Scientist: How does a nanobody grip a mostly helical surface where small alanines and aromatic rings lie among acidic and basic side chains? That is the problem posed by this HTH bat-type domain-containing protein from Halapricum.

Target sequence: MDDASVSIDAVSWTDSGPHVVPVDSVTAAQQATARYAVACGYYDDPRRAHLADIAAEFDRSKSAISQRLSAVERQLVRSFVDASDDPNDRIEC

Starting nanobody: QVQLQESGGGLVQAGGSLRLSCAVSGITFSRSIMYWYRQAPGKQRELVAIIYKKGLTYYADSAKGRFTISRDNTKNTVYLQMDNLKPEDTAVYYCNAGRGDNEYWGQGTQVTVSS

Backbone model:
């Protein structure tokens, strides 16, 4: 098999690799909510969808959806910082 | 009582196809988001596909182009059509239903793909 003509551009949720949130760090509901939010354009600039649109899909209040998204965002930010920071450069408040 | 019952698993040769079904009772199926997960021996359970109540779908990279999730709200059933199966697809496949803060799991069905 000649590998000269193959390229892979996909990023996915896995236990390893770039742009990965550990699978066991989010619940199934949180993951489904985050994926829906991305697909509907909630995270676009400007947004294509609003919190109310997501809440309607999940039969939940806007505050419940906001809490789910905040939990996912927290894990993403922490994972990004942990993966990119040298422990010797840790910032403390 | 909420019950999720998977079926359609089995042994198949690489390149073959299987259709998994998950019959759901005890909840309002049409208002549930449905998921397929799989777990290979010694590995963590991984998401395969989601179908939202309005029909939007999501597929993990490992499933894209080969697997199709669908639902039939008149039969309270979610399906996973699996084509061009590979040995690495060997796993126990679970359906999962989410509604509000609740999630419900089936018992799983074994899929074994031989080379």
């Amino acid at each position: 098999m000649d590998d000269a003509s193959v390229s892979i551009d996909a990023v996915s949720w896995t236990d390893s690799g770039p742009h990965v949130v550990p699978v066991d760090s989010v619940t199934a509901a949180q993951q489904a909510t985050a994926r829906y939010a991305v697909a509907c354009g909630y995270y676009d600039d400007p947004r294509r969808a609003h919190l109310a649109d997501i809440a309607a899909e999940f039969d939940r209040s806007k505050s419940a959806i906001s809490q789910r998204l905040s939990a996912v965002e927290r894990q993403l930010v922490r994972s990004f910082v942990d993966a990119s920071d040298d422990p010797n450069d840790r910032i403390e408040c | 009582q909420v019950q999720l019952q998977e079926s359609g698993g089995g042994l198949v040769q690489a390149g073959g196809s299987l259709r998994l079904s998950c019959a759901v009772s005890g909840i309002t199926f049409s208002r549930s988001i449905m998921y397929w997960y799989r777990q290979a021996p010694g590995k963590q359970r991984e998401l395969v596909a989601i179908i939202y109540k309005k029909g939007l779908t999501y597929y993990a990279d490992s499933a894209k182009g080969r697997f199709t999730i669908s639902r039939d709200n008149t039969k309270n059933t979610v399906y996973l059509q699996m084509d061009n199966l590979k040995p690495e697809d060997t796993a126990v496949y679970y359906c999962n239903a989410g509604r509000g803060d609740n999630e419900y799991w089936g018992q799983g069905t074994q899929v074994t793909v031989s080379s």

Colleague: Every structure and binding outcome here is computed by a model rather than measured. Numbering runs sequentially along each chain, without an antibody scheme.

Scientist: The binder's Tyr52, in CDR2, touches target Ala32, Tyr36, Glu57 and Phe58, and hydrogen-bonds to the backbone of Ala32 and Tyr36. Could Tyr52His weaken the interaction?

Colleague: Yes, it is predicted to weaken it greatly, and no reliable pose emerges. Histidine's smaller, more polar ring probably suits these neighbors poorly.

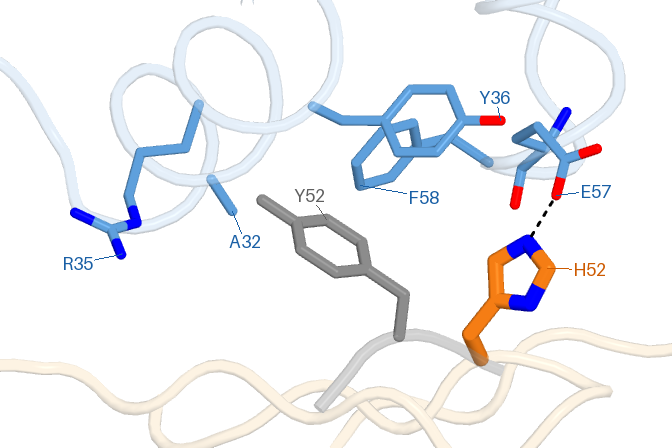
Tyr52His, with the old side chain gray, the new one orange, and target Ala32, Tyr36, Glu57 and Phe58 blue. Each close-up shows one of several predicted models, with close polar atoms joined by dashes; the description keeps to bonds found in a majority of the models.

Scientist: Binder Lys53 lies against target Glu57, hydrogen-bonds with it and the Ala56 backbone, and salt-bridges Asp59. Does Lys53Tyr with Tyr52Ile improve or worsen binding?

Colleague: It worsens predicted binding sharply, leaving the placement uncertain. Losing the ring at 52, the charge at 53, or both could be responsible.

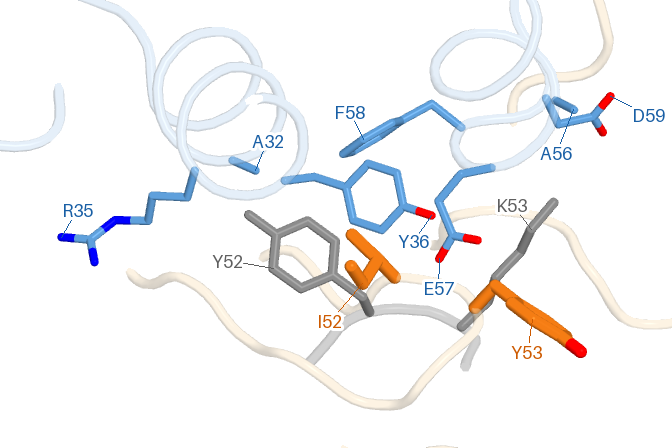
Tyr52Ile and Lys53Tyr near target Tyr36, Glu57, Phe58 and Asp59.

Scientist: Arg31, in CDR1, also pairs with target Asp59. How does Arg31His fare?

Colleague: About equally in the model, so the starting design stays. His31 makes no lasting contact, suggesting that this salt bridge is dispensable.

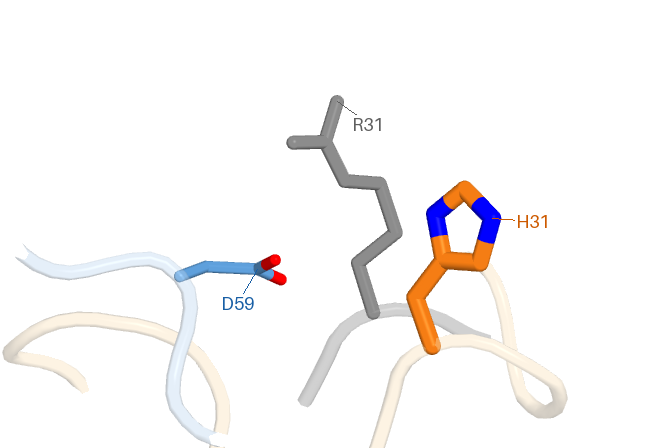
Arg31His with target Asp59.

Scientist: Leu56, in CDR2, rests against target Tyr36. Could Leu56Ile weaken binding?

Colleague: Unlikely; predicted binding stays similar, and leucine is kept. Isoleucine reaches the same ring, presumably offering comparable nonpolar surface.

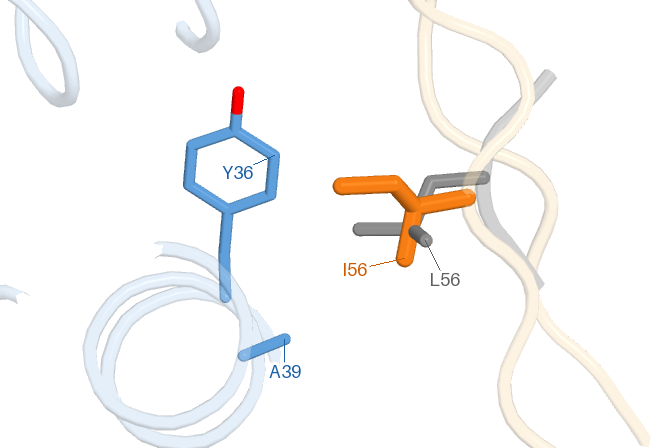
Leu56Ile with target Tyr36 and Ala39.

Scientist: Back at binder Tyr52, beside target Tyr36 and Phe58, does Tyr52Arg help or hurt?

Colleague: It is predicted to hurt badly, with no dependable pose. A flexible, charged chain is probably a poor substitute for the ring.

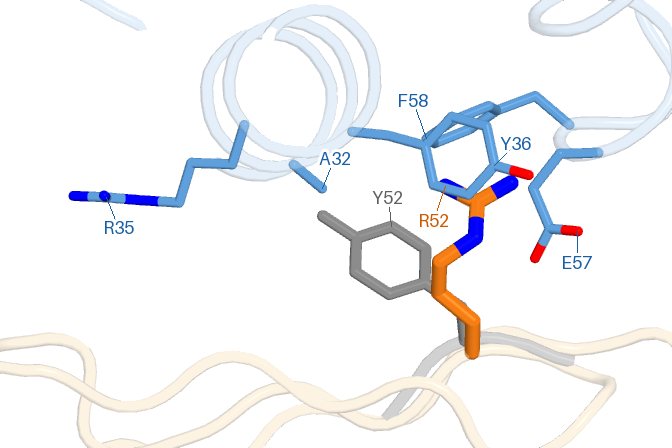
Tyr52Arg overlaid on the earlier pose, with target Tyr36, Glu57 and Phe58.

Scientist: Asp101, in CDR3, salt-bridges target Arg60 and Arg68. How does Asp101Asn fare together with Arg31Ser, which removes a partner of target Asp59?

Colleague: The mutant is predicted to fare about equally and is not kept. Asn101 hydrogen-bonds to target Arg60, Ser31 has no stable partner, and binder Lys53 loses its bridge to Asp59. These charge pairs seem to add little overall.

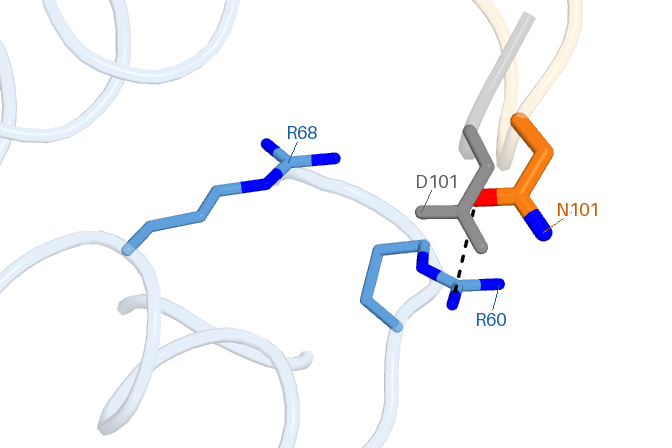
Asp101Asn with target Arg60 and Arg68.

Scientist: Tyr35, in CDR1, covers target Ala32. Could Tyr35Glu weaken the interaction?

Colleague: Yes, the model expects weaker binding and cannot settle on a pose. A carboxylate against alanine's methyl group would likely shed water without compensation.

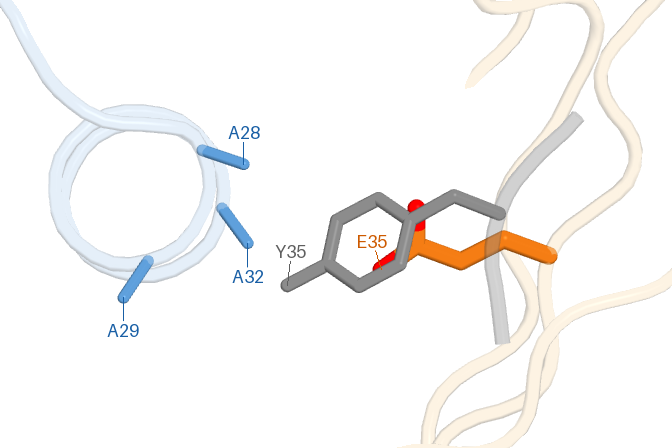
Tyr35Glu with target Ala28, Ala29 and Ala32.

Scientist: Tyr58, in CDR2, lies along target Arg35 and hydrogen-bonds to it. Does Tyr58Ser improve or worsen binding?

Colleague: It improves predicted binding, making this the best design so far. Serine keeps both kinds of contact, and the backbone of binder Tyr59 gains a hydrogen bond to Arg35. The smaller side chain may give the arginine room to approach.

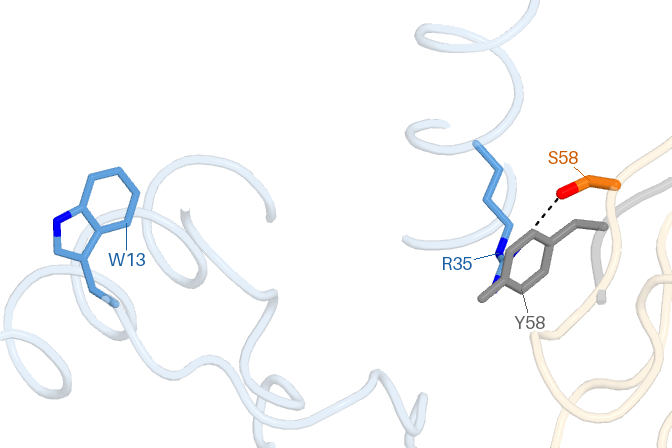
Tyr58Ser with target Trp13 and Arg35.

Scientist: With Ser58 in place, binder Lys53 still engages target Ala56, Glu57 and Asp59, while binder Asp101 pairs with target Arg60. How does Lys53Tyr plus Asp101Tyr compare?

Colleague: It fares far worse in the prediction, with no trustworthy placement. Losing lysine's polar network is a plausible cause, though this mutant cannot separate the swaps.

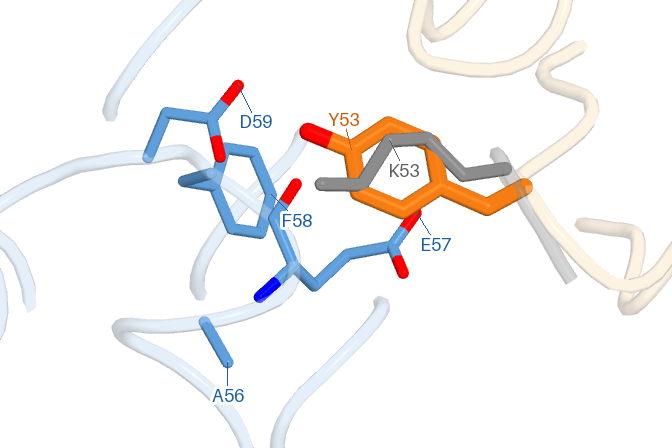
Lys53Tyr overlaid on the earlier pose, with target Ala56, Glu57, Phe58 and Asp59.

Scientist: Arg99, in CDR3, now only grazes target Asp59. Could Arg99Tyr weaken binding when combined with Lys53Leu, at that same lysine?

Colleague: Yes, weaker binding is predicted, and the pose is unresolved. Leucine's side chain offers neither hydrogen bonds nor charge, which may explain it, but Tyr99 could contribute.

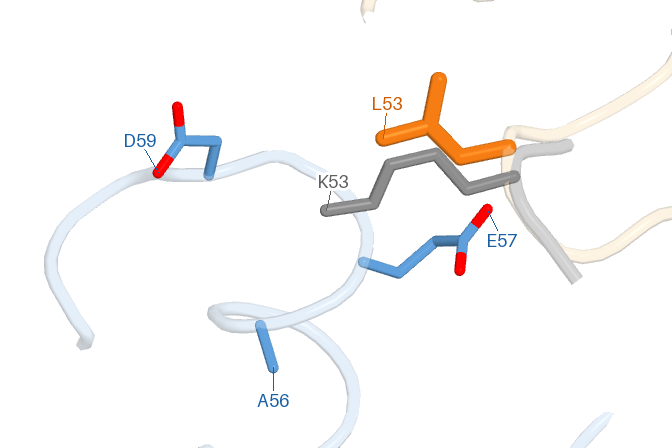
Lys53Leu with target Ala56, Glu57 and Asp59.

Scientist: Binder Tyr52 still bonds to the target backbone and meets Tyr36, Glu57 and Phe58. Does Tyr52Phe improve or worsen matters?

Colleague: It improves modelled binding and joins Ser58 in the best design so far. The hydrogen bonds go, the ring contacts remain, and binder Ile33 now reaches target Glu57. Perhaps burying the hydroxyl costs more than its bonds repay.

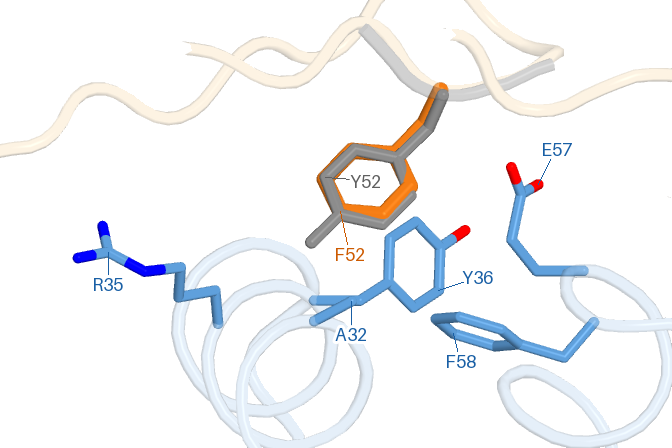
Tyr52Phe with target Ala32, Tyr36, Glu57 and Phe58.

Scientist: That Phe52 shares target Tyr36 with binder Leu56, which also touches target Ala39. How does Phe52Ser with Leu56Thr fare?

Colleague: Far worse, by prediction, and without a credible pose. Both swaps shrink nonpolar side chains and add hydroxyls, probably uncovering the patch around Tyr36.

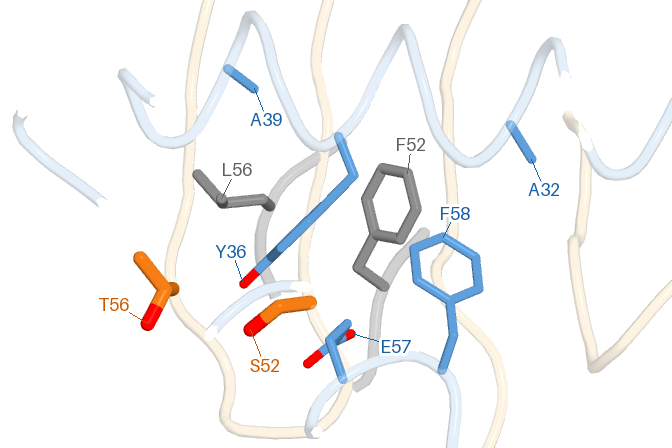
Phe52Ser and Leu56Thr with target Tyr36, Ala39 and Phe58.

Scientist: Binder Ser58 bonds to target Arg35, while Gly100 in CDR3 skims target Phe58, Asp59 and Arg60. Could Ser58Phe plus Gly100Ala weaken binding?

Colleague: Yes, the predicted loss is large. The new ring touches Arg35 without a hydrogen bond, and binder Leu47 and Tyr59 lose their contacts with that arginine, possibly through crowding. Ala100 still only skims the same residues.

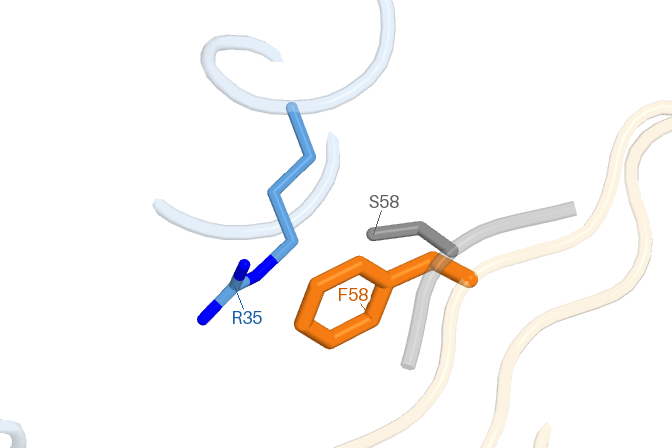
Ser58Phe with target Arg35.

Scientist: Does Ser58Phe alone, replacing that hydroxyl beside target Arg35, help or hurt?

Colleague: It hurts predicted binding, though less than the pair, suggesting that Ala100 adds harm there. The ring meets Arg35 but cannot hydrogen-bond to it, a likely cost. Binder Phe52 gains target Ala32, but binder Ile33, Leu47 and Lys53 lose their respective links to Glu57, Arg35 and Asp59.

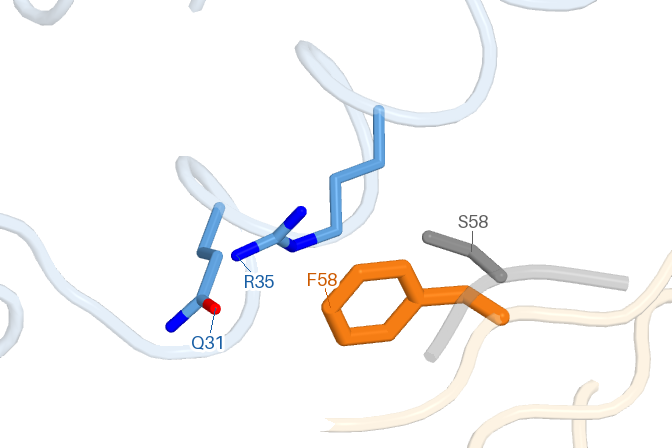
Ser58Phe with target Gln31 and Arg35.

Scientist: Binder Phe52 nestles against target Tyr36, Glu57 and Phe58. How does Phe52Lys fare?

Colleague: Far worse in the model, with no clear bound arrangement. The nearby glutamate apparently cannot compensate for placing a charge among aromatic rings.

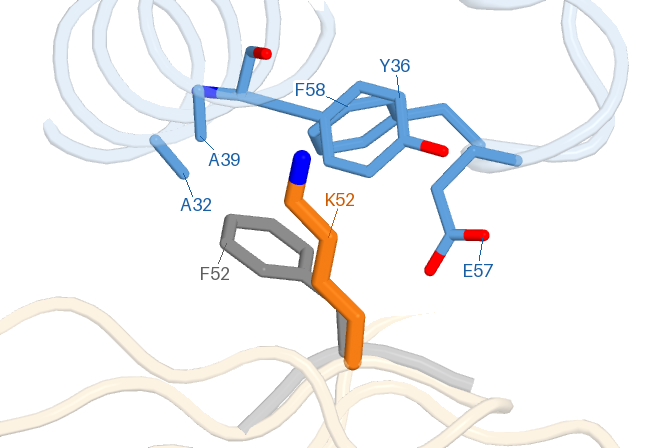
Phe52Lys overlaid on the earlier pose, with target Tyr36, Glu57 and Phe58.

Scientist: Could Phe52Ser by itself, among those same neighbors, weaken the interaction?

Colleague: Yes, severely, according to the prediction, and again the placement is unreliable. Losing this ring seems sufficient even with binder Leu56 intact.

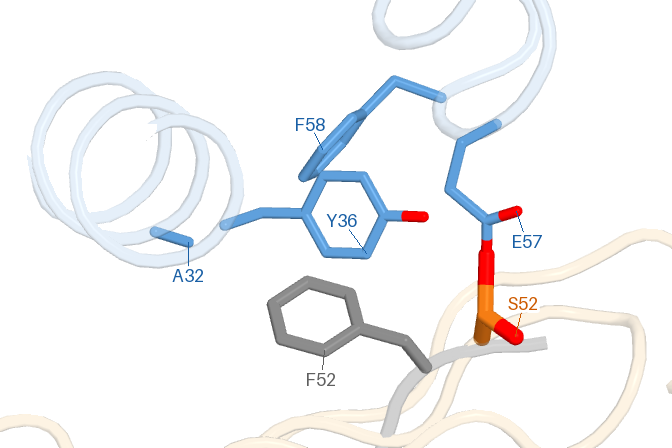
Phe52Ser with target Ala32, Tyr36, Glu57 and Phe58.

Scientist: In CDR3, Gly98 has no regular partner, while Asp101 leans on target Arg60 and salt-bridges it. Does Gly98Glu with Asp101Tyr improve or worsen binding?

Colleague: It improves predicted binding, and both swaps enter the best design so far. Tyr101 lies against Arg60, Glu98 brushes target Phe58 and Arg60, and the backbone of binder Gly100 gains a hydrogen bond to Arg60. An aromatic face with an acid nearby may suit arginine, but neither swap can be credited alone.

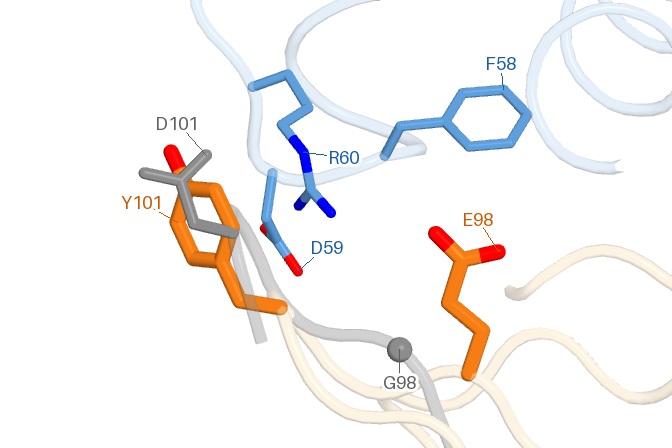
Gly98Glu and Asp101Tyr with target Phe58, Asp59 and Arg60.

Scientist: Binder Tyr35 still covers target Ala32. How does Tyr35Leu compare with the best design so far?

Colleague: It is predicted to fare far worse. Leucine hardly reaches Ala32, and the pose shifts. Binder Tyr37 meets target Ala28, and binder Glu98 and Arg99 bridge to target Arg68 and Asp59, respectively. However, binder Leu56 loses target Cys40, and Gly100 loses its bond to target Arg60. The tyrosine may help seat the whole nanobody.

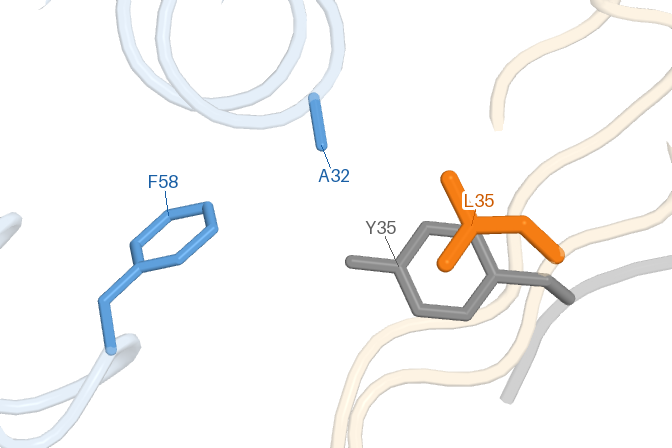
Tyr35Leu with target Ala32 and Phe58.

Scientist: Binder Arg31 now has no persistent target contact. Could Arg31His weaken binding here?

Colleague: Unlikely; binding is expected to stay similar, so arginine remains. Histidine finds no steady partner either, which probably explains the indifference.

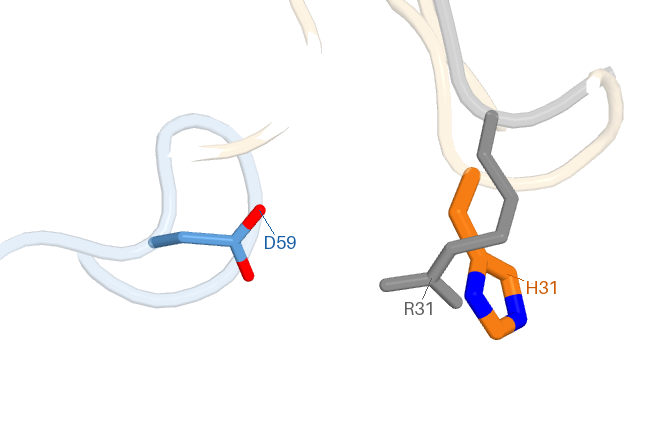
Arg31His with target Asp59.

Scientist: Which design is best overall?

Colleague: The one carrying Tyr52Phe, Tyr58Ser, Gly98Glu and Asp101Tyr. It is predicted to bind far better than the start, with a confidently modelled interface.

Its sequence: QVQLQESGGGLVQAGGSLRLSCAVSGITFSRSIMYWYRQAPGKQRELVAIIFKKGLTSYADSAKGRFTISRDNTKNTVYLQMDNLKPEDTAVYYCNAERGYNEYWGQGTQVTVSS

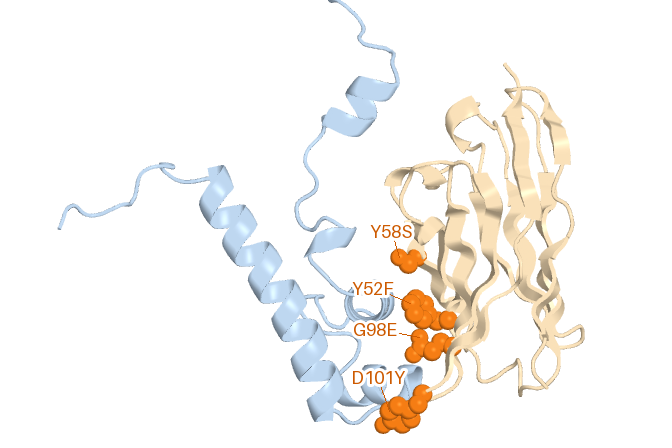
The whole final complex, with the target pale blue, the binder pale orange and the changed side chains as orange spheres.

Scientist: What does this target want from a binder?

Colleague: The predictions favor a nonpolar aromatic ring at binder position 52, against target Tyr36, Glu57 and Phe58. Around it, they favor tyrosine at 35 over target Ala32, and leucine or isoleucine at 56 against target Tyr36, with binder Ile33 and Ile50 adding contact.

For the target's charged residues, they favor a small hydrogen-bonding serine at 58, leaving room for binder Leu47 and the Tyr59 backbone to meet target Arg35. The binder's Glu98, Gly100 and Tyr101 together suit target Arg60. Binder Lys53 looks worth keeping near target Glu57 and Asp59, although it is never swapped alone, whereas position 31 is tolerant.

They disfavor small, charged or histidine side chains at 52, glutamate or leucine at 35, and bulky rings at 58. Extra salt bridges are not expected to make up for a poorly seated interface.